Interviewer: A methionine juts from a helix at this site, with acidic loops nearby. The target is a Roadblock/LAMTOR2 domain-containing protein from Gammaproteobacteria, and its partner is a 63-residue minibinder.

Target sequence: MAENKVSVLTPKVIKLAAARELDKLMSVATGIESAVLTTEDGFEVAFKSTDETVDPSKLAAMASSLSAISNMSICETNLGTEYNSIIIESDKGYIVIMDIDNEAFPMILNVVASKNAVLGQILYHARAVVDAFNSKV

Starting binder: DSRRRLRELLEEVRELARRVGPGSFKGHFLSFMLRMAQIYIDKGKDDVAIRKLTVYLRVAERL

Structure prediction before any mutation:
């Protein structure tokens, strides 16, 4: 028995729900180019993109690393133990990363959007995805 | 036993931090892992501490 191994297998129901939530996100928010839901250690759970050349495994790995480093930054500056969101702005667009603190199946949402997106709308709709998976209430 | 697993993970991180040294980014991240784990332990969330340590050791390999 692999006593120390947390289950890395994504239950089918979680994969289906994740795909459905990303479909909603892509349909309701203007300017989102891709989105991935990933495990904390960087494995894809669901992925949607307008650009077929985007590699979801790279997005998942980046989300994992940025999430961990952002928690370090929050902790080291005494702003708590966990970040709420990460926003990276460039000349061409945004990356928005949010933590899904689900006891049974924690995940990370990573959203890539063009500059014509409205950041507040991205944050609102990304938060809705997170709320769909939070196990509280 | 989750308490044994937690002790084993903490010692693994401490030993790695010792070898890497405190002056590098990787060293700072390993030290953060110890502080983070203690916060969850103090909250009675040993399983979360184990999960975070396990995941963050993999992240540290990428640093």

How do they meet?

Designer: Phenylalanines on binder helix 2 gather around that methionine, Met72, while helix 3 reaches the target's Glu40 and Asp41. Every structure and binding effect here, however believable, is computed rather than measured.

Interviewer: Is the binder variant p.Phe32Tyr + p.Arg58Gln + p.Arg62Tyr an upgrade?

Designer: No, more of a predicted sidegrade, so the starting design stays. On helix 2, Tyr32 keeps the contacts with target Asn71, Met72 and Cys75 and adds Glu76. Helix 3 gives up Arg58's salt bridge to target Asp41 and Arg62's hydrogen bonds to Ser64 and Ser65. Gains and losses may cancel.

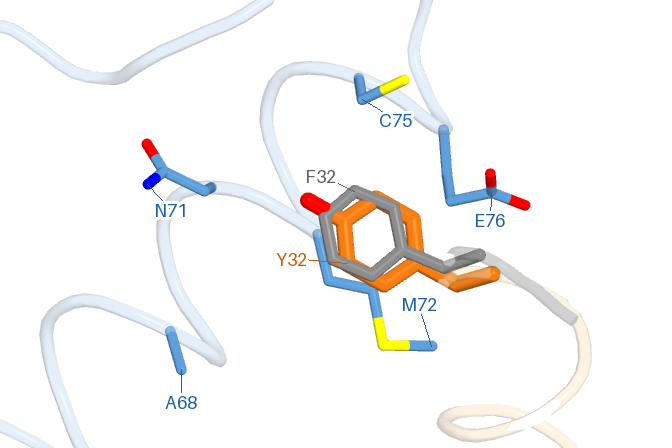
The swap p.Phe32Tyr, old side chain gray and new orange, with target Ala68, Asn71, Met72, Cys75 and Glu76 in blue. The close-ups each come from a single predicted structure, whose polar contacts are dashed; a bond that most other predictions lack is treated as absent in the text.

Interviewer: And p.Val48Lys: good idea or bad idea for binding?

Designer: Good idea: predicted affinity rises sharply, making this the best design so far. The valine on helix 3 has no lasting partner, whereas the long, positive lysine forms salt bridges with target Glu82 and Asp101. Binder Arg51 also gains a bridge to Asp101. Matching these acidic loops probably explains the gain.

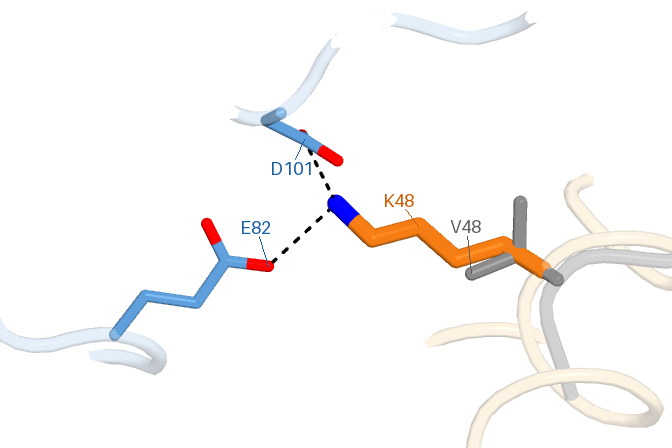
The swap p.Val48Lys with target Glu82 and Asp101.

Interviewer: What would you expect from p.Arg35Asn + p.Val55Tyr + p.Arg62Ser?

Designer: Expect weaker binding, likely. The shorter Asn35 on helix 2 loses the salt bridge to target Glu76, and Ser62 loses the hydrogen bonds to target Ser64 and Ser65. Tyr55 trades target Asp41 for Ser64 and Ala68, apparently without making up the difference.

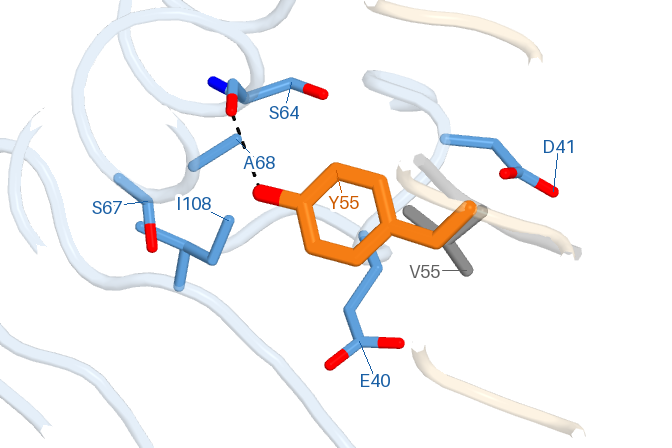
The swap p.Val55Tyr with target Glu40, Asp41, Ser64 and Ala68.

Interviewer: Does p.His28Arg + p.Lys45Glu + p.Lys48Val disrupt association with the target?

Designer: Yes, modelled association is badly disrupted. Restoring Val48 removes the bridges to target Glu82 and Asp101, although binder Lys52 picks up Glu82. Binder position 28 only grazes the target and loop position 45 has no steady contact, before or after, so the reversal is the likeliest cause.

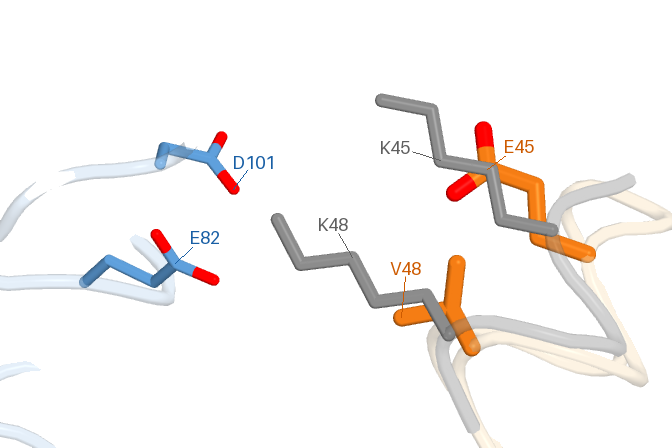
The swaps p.Lys48Val and p.Lys45Glu with target Glu82 and Asp101.

Interviewer: Is p.Tyr40Gln + p.Val55Asn + p.Tyr56His an upgrade?

Designer: No, a large predicted downgrade. Beforehand, binder Tyr40 on helix 2 hydrogen-bonds to target Glu82, Val55 rests against target Glu40 and Asp41, and Tyr56 on helix 3 meets target Ala68 and Asn71. The variant cannot be placed reliably, so its contacts are unknown and no single swap takes the blame.

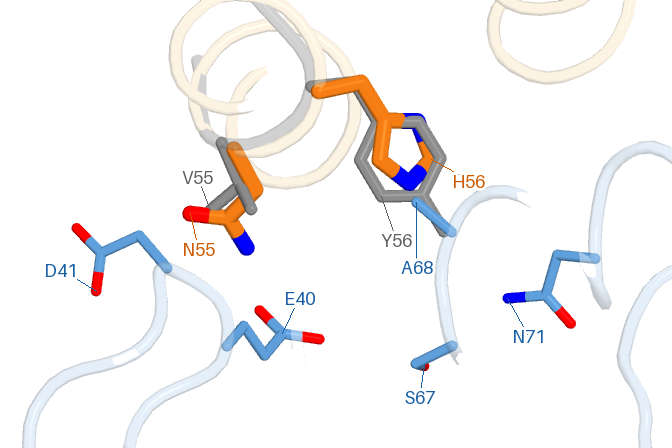
The swaps p.Val55Asn and p.Tyr56His, laid onto the earlier design's pose, with target Glu40, Asp41, Ala68 and Asn71.

Interviewer: How about p.Met36Tyr + p.Ile39Arg + p.Val55Ala: good idea or bad?

Designer: Good idea: computed affinity rises, and all three carry forward. On helix 2, Met36 has no steady partner, but Tyr36 lies against target Asn71, Cys75 and Thr81, hydrogen-bonding to Asn71 and the Thr81 backbone. Where Ile39 only brushes the surface, Arg39 bonds to target Thr81 and the Gly80 backbone. Ala55 keeps valine's partners. The new polar contacts plausibly help, though no swap is isolated.

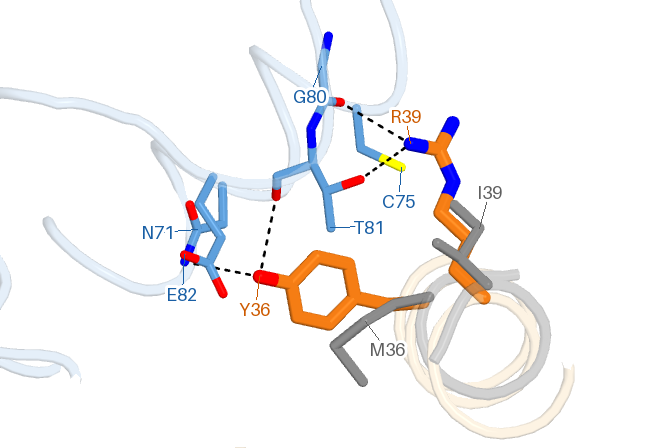
The swaps p.Ile39Arg and p.Met36Tyr with target Asn71, Cys75, Gly80 and Thr81.

Interviewer: What would you expect if p.Phe32Met were applied?

Designer: Expect stronger binding, probably; this becomes the best design so far. Met32 stays on target Met72 and exchanges Asn71 and Cys75 for Ile69 and Glu76. Binder Met33 and Tyr36 now reach Met72 too, though binder Phe25 loses its packing and Tyr36 its hydrogen bond to Asn71. A flexible chain may let its neighbours settle more closely.

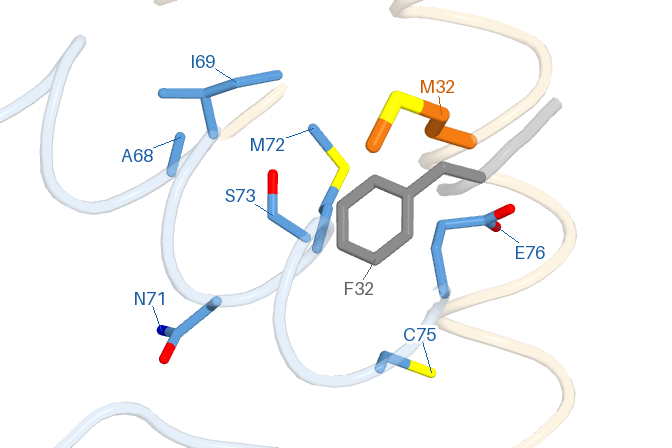
The swap p.Phe32Met with target Ile69, Asn71, Met72, Cys75 and Glu76.

Interviewer: Does p.Arg39Pro + p.Tyr40Arg + p.Arg58Glu disrupt association?

Designer: Yes, severely, in the prediction. Pro39 all but loses target Cys75 and may distort helix 2. Arg40 bonds to the target's Thr81 backbone but loses Glu82. Glu58 still touches target Asp41 and adds Phe43, yet puts a like charge where there was a salt bridge. Any of these could contribute.

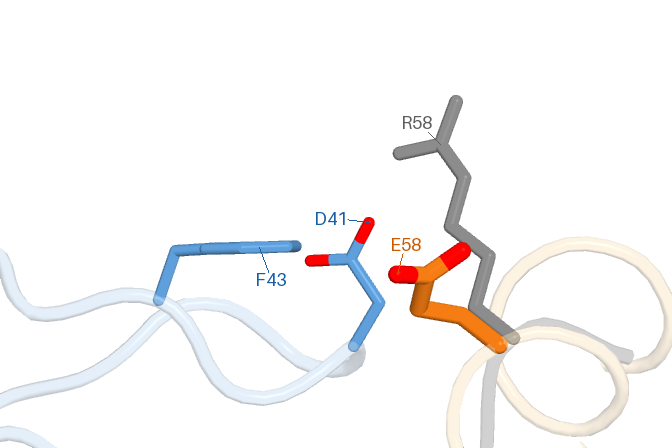
The swap p.Arg58Glu with target Asp41 and Phe43.

Interviewer: Is p.Ala55Asp an upgrade?

Designer: No, a steep downgrade in predicted binding. Alanine sits neutrally against target Glu40, while aspartate brings negative charge beside both Glu40 and Asp41. Binder Arg51 also loses its bridges to target Glu40, Asp101 and Glu103. Repulsion is the natural inference.

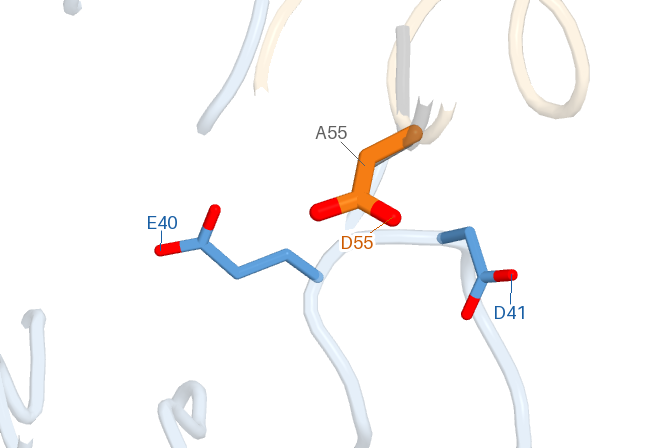
The swap p.Ala55Asp with target Glu40 and Asp41.

Interviewer: Take p.Ser2Lys: good idea or bad?

Designer: Neither, really. Predicted binding holds steady, and the swap is not kept. Neither residue engages the target from helix 1, suggesting that added positive charge needs a partner within reach. Binder Arg51 loses its bridge to target Glu103 at no evident cost.

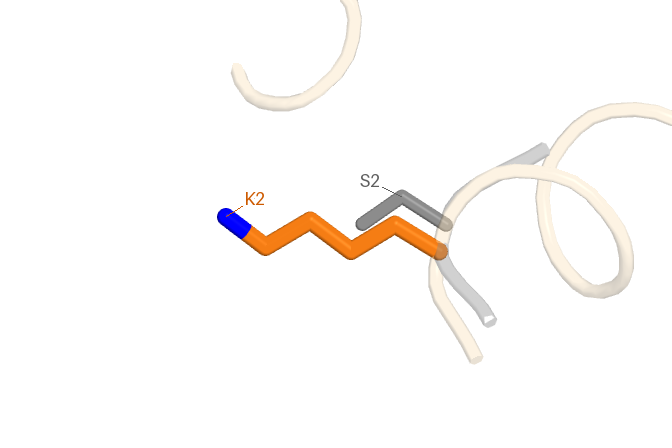
The swap p.Ser2Lys, with no target residue close enough to draw.

Interviewer: What would you expect from p.Val59Asp?

Designer: Expect much weaker binding. On helix 3, valine rests against target Ser64 and Ser65. Aspartate hydrogen-bonds to Ser64, but binder Arg62 loses its own bond there, and Arg58 loses its bridge to target Asp41. Partly burying an acid near that acidic loop is probably costly.

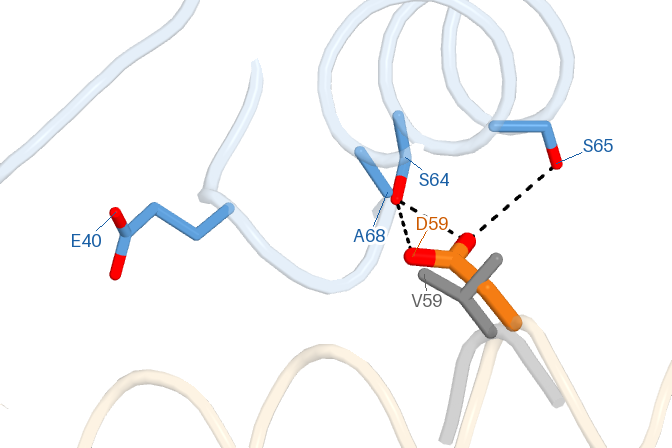
The swap p.Val59Asp with target Glu40, Ser64, Ser65 and Ala68.

Interviewer: Does p.Tyr40Thr + p.Lys52Gln + p.Val59Glu disrupt association?

Designer: Yes, predicted association suffers greatly, and no dependable arrangement emerges. The swaps remove the tyrosine bonded to target Thr81 and Glu82 and the lysine paired with target Glu40, and again put an acid at binder position 59. This trial cannot separate their effects.

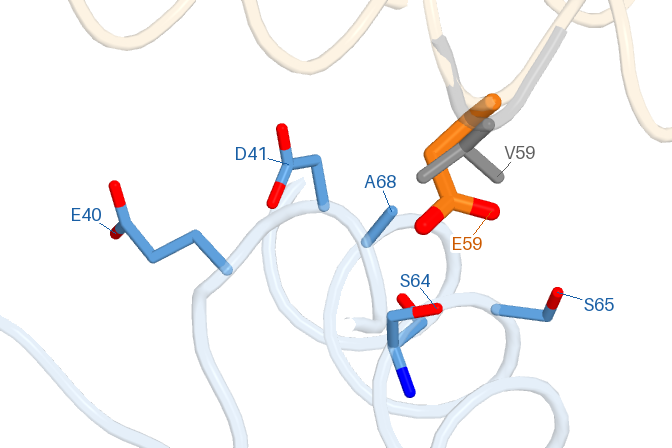
The swap p.Val59Glu, laid onto the earlier design's pose, with target Glu40, Asp41, Ser64 and Ser65.

Interviewer: Is p.Arg4Glu + p.Tyr40Leu + p.Tyr56Lys an upgrade?

Designer: No, a major computed downgrade, with the binder's placement uncertain. Arg4 on helix 1 has no steady contact to lose. The tyrosines are likelier to matter, since Tyr40 holds target Thr81 and Glu82, and Tyr56 holds target Ala68, Asn71 and Met72.

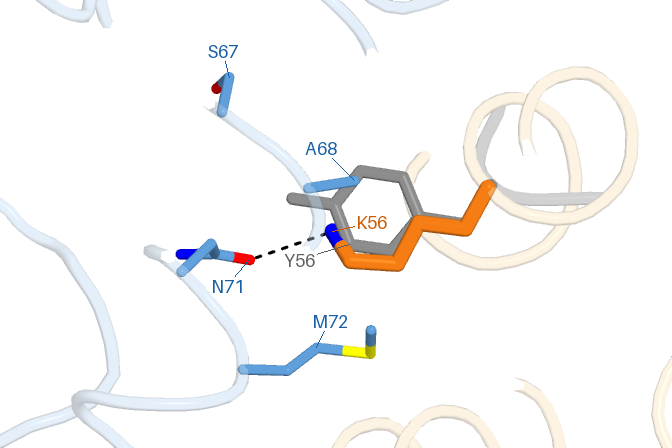
The swap p.Tyr56Lys with target Ser67, Ala68, Asn71 and Met72.

Interviewer: And p.Tyr56Ile alone: good idea or bad?

Designer: Bad idea; predicted binding drops steeply. Tyrosine lays its ring against target Ala68 and Met72 and hydrogen-bonds to Asn71. Isoleucine is shorter and has no hydroxyl. There is no trustworthy pose to inspect, but hydrophobicity alone seems insufficient here.

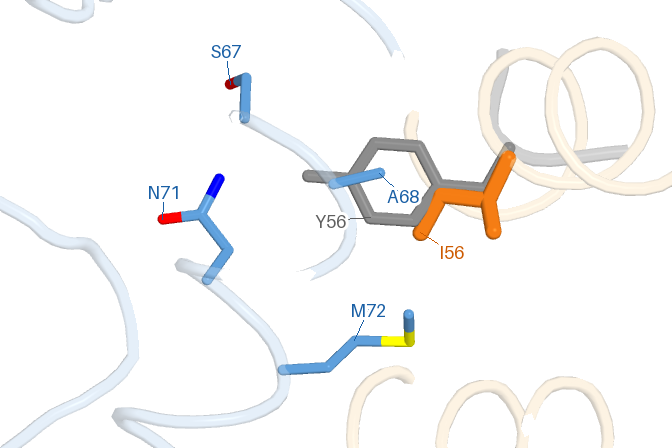
The swap p.Tyr56Ile with target Ser67, Ala68, Asn71 and Met72.

Interviewer: What would you expect with p.Tyr36Trp?

Designer: Expect far weaker binding, likely. Tryptophan keeps target Met72, Cys75 and the bond to the Thr81 backbone, but loses tyrosine's packing against Asn71 and Thr81. Binder Tyr40 also loses its hydrogen bond to Thr81. The larger ring may fit this space poorly.

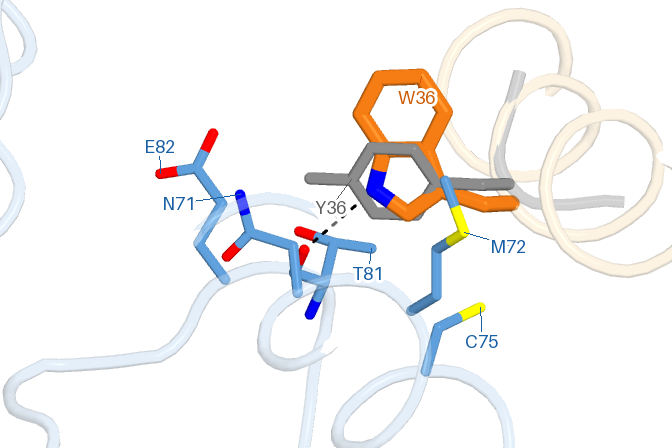
The swap p.Tyr36Trp with target Asn71, Met72, Cys75 and Thr81.

Interviewer: Does p.Asp1Ser + p.Met33Leu + p.Val59Ile disrupt association?

Designer: No, modelled association is promoted, giving a new best design so far. Ile59 keeps target Ser64 and trades Ser65 for Asp41. Leu33 on helix 2 touches target Met72 just as methionine does, and binder position 1 has no steady contact either way. A snugger fit is possible, but the contacts do not clearly explain the gain.

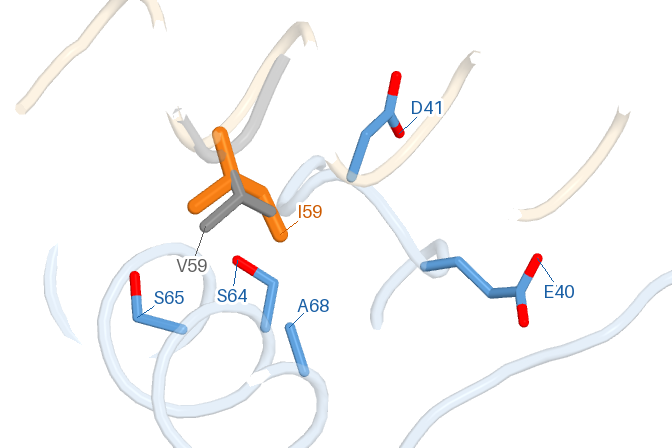
The swap p.Val59Ile with target Asp41, Ser64 and Ser65.

Interviewer: Is p.Arg35Lys an upgrade?

Designer: No, a predicted downgrade. Both side chains lie against target Glu76 and form a salt bridge with it, while binder Phe29 loses touch with target Ala68. Arginine's broader charged group may suit the geometry better, though the contacts leave that open.

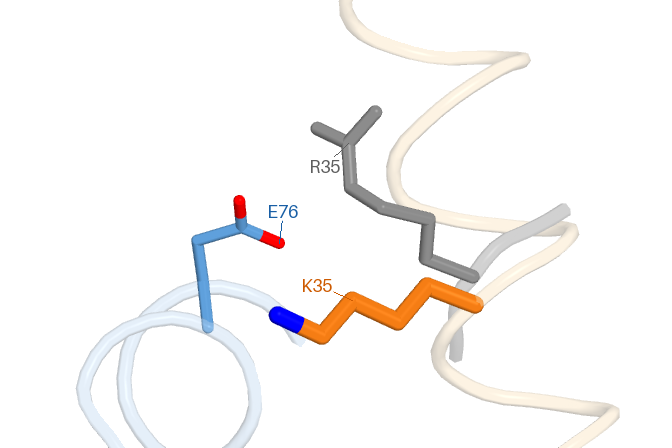
The swap p.Arg35Lys with target Glu76.

Interviewer: Which design is best overall?

Designer: The one carrying p.Asp1Ser + p.Phe32Met + p.Met33Leu + p.Met36Tyr + p.Ile39Arg + p.Val48Lys + p.Val55Ala + p.Val59Ile. It is predicted to bind far better than the start, with a confidently modelled interface.

Final sequence: SSRRRLRELLEEVRELARRVGPGSFKGHFLSMLLRYAQRYIDKGKDDKAIRKLTAYLRIAERL

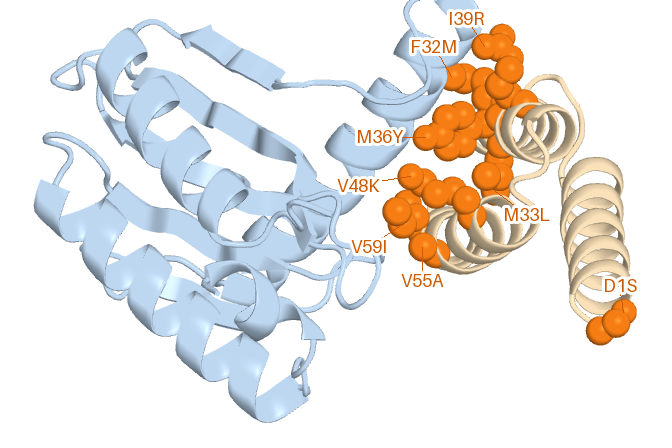
The whole final complex, target pale blue and binder pale orange, with side chains that differ from the start as orange spheres.

Interviewer: So what does this target want from a binder?

Designer: The predictions favor nonpolar packing around target Met72, supplied by binder Phe29, Met32 and Leu33, with methionine preferred to phenylalanine at 32. Alongside, they favor tyrosines that both pack and hydrogen-bond: binder Tyr56 at target Asn71, and binder Tyr36 and Tyr40 at the target's Thr81 loop. Single swaps support Tyr36 and Tyr56, while the case for Tyr40 rests on combined ones.

They also favor positive charges that directly face target acids, above all binder Lys48 at Glu82 and Asp101. Binder Arg35, Lys52 and Arg58 pair with target Glu76, Glu40 and Asp41, respectively. Binder position 55 appears to suit a small, neutral side chain, and 59 a branched, nonpolar one.

The predictions argue against acids at binder positions 55 and 59, tryptophan at 36, lysine at 35, and giving up either Lys48 or Tyr56.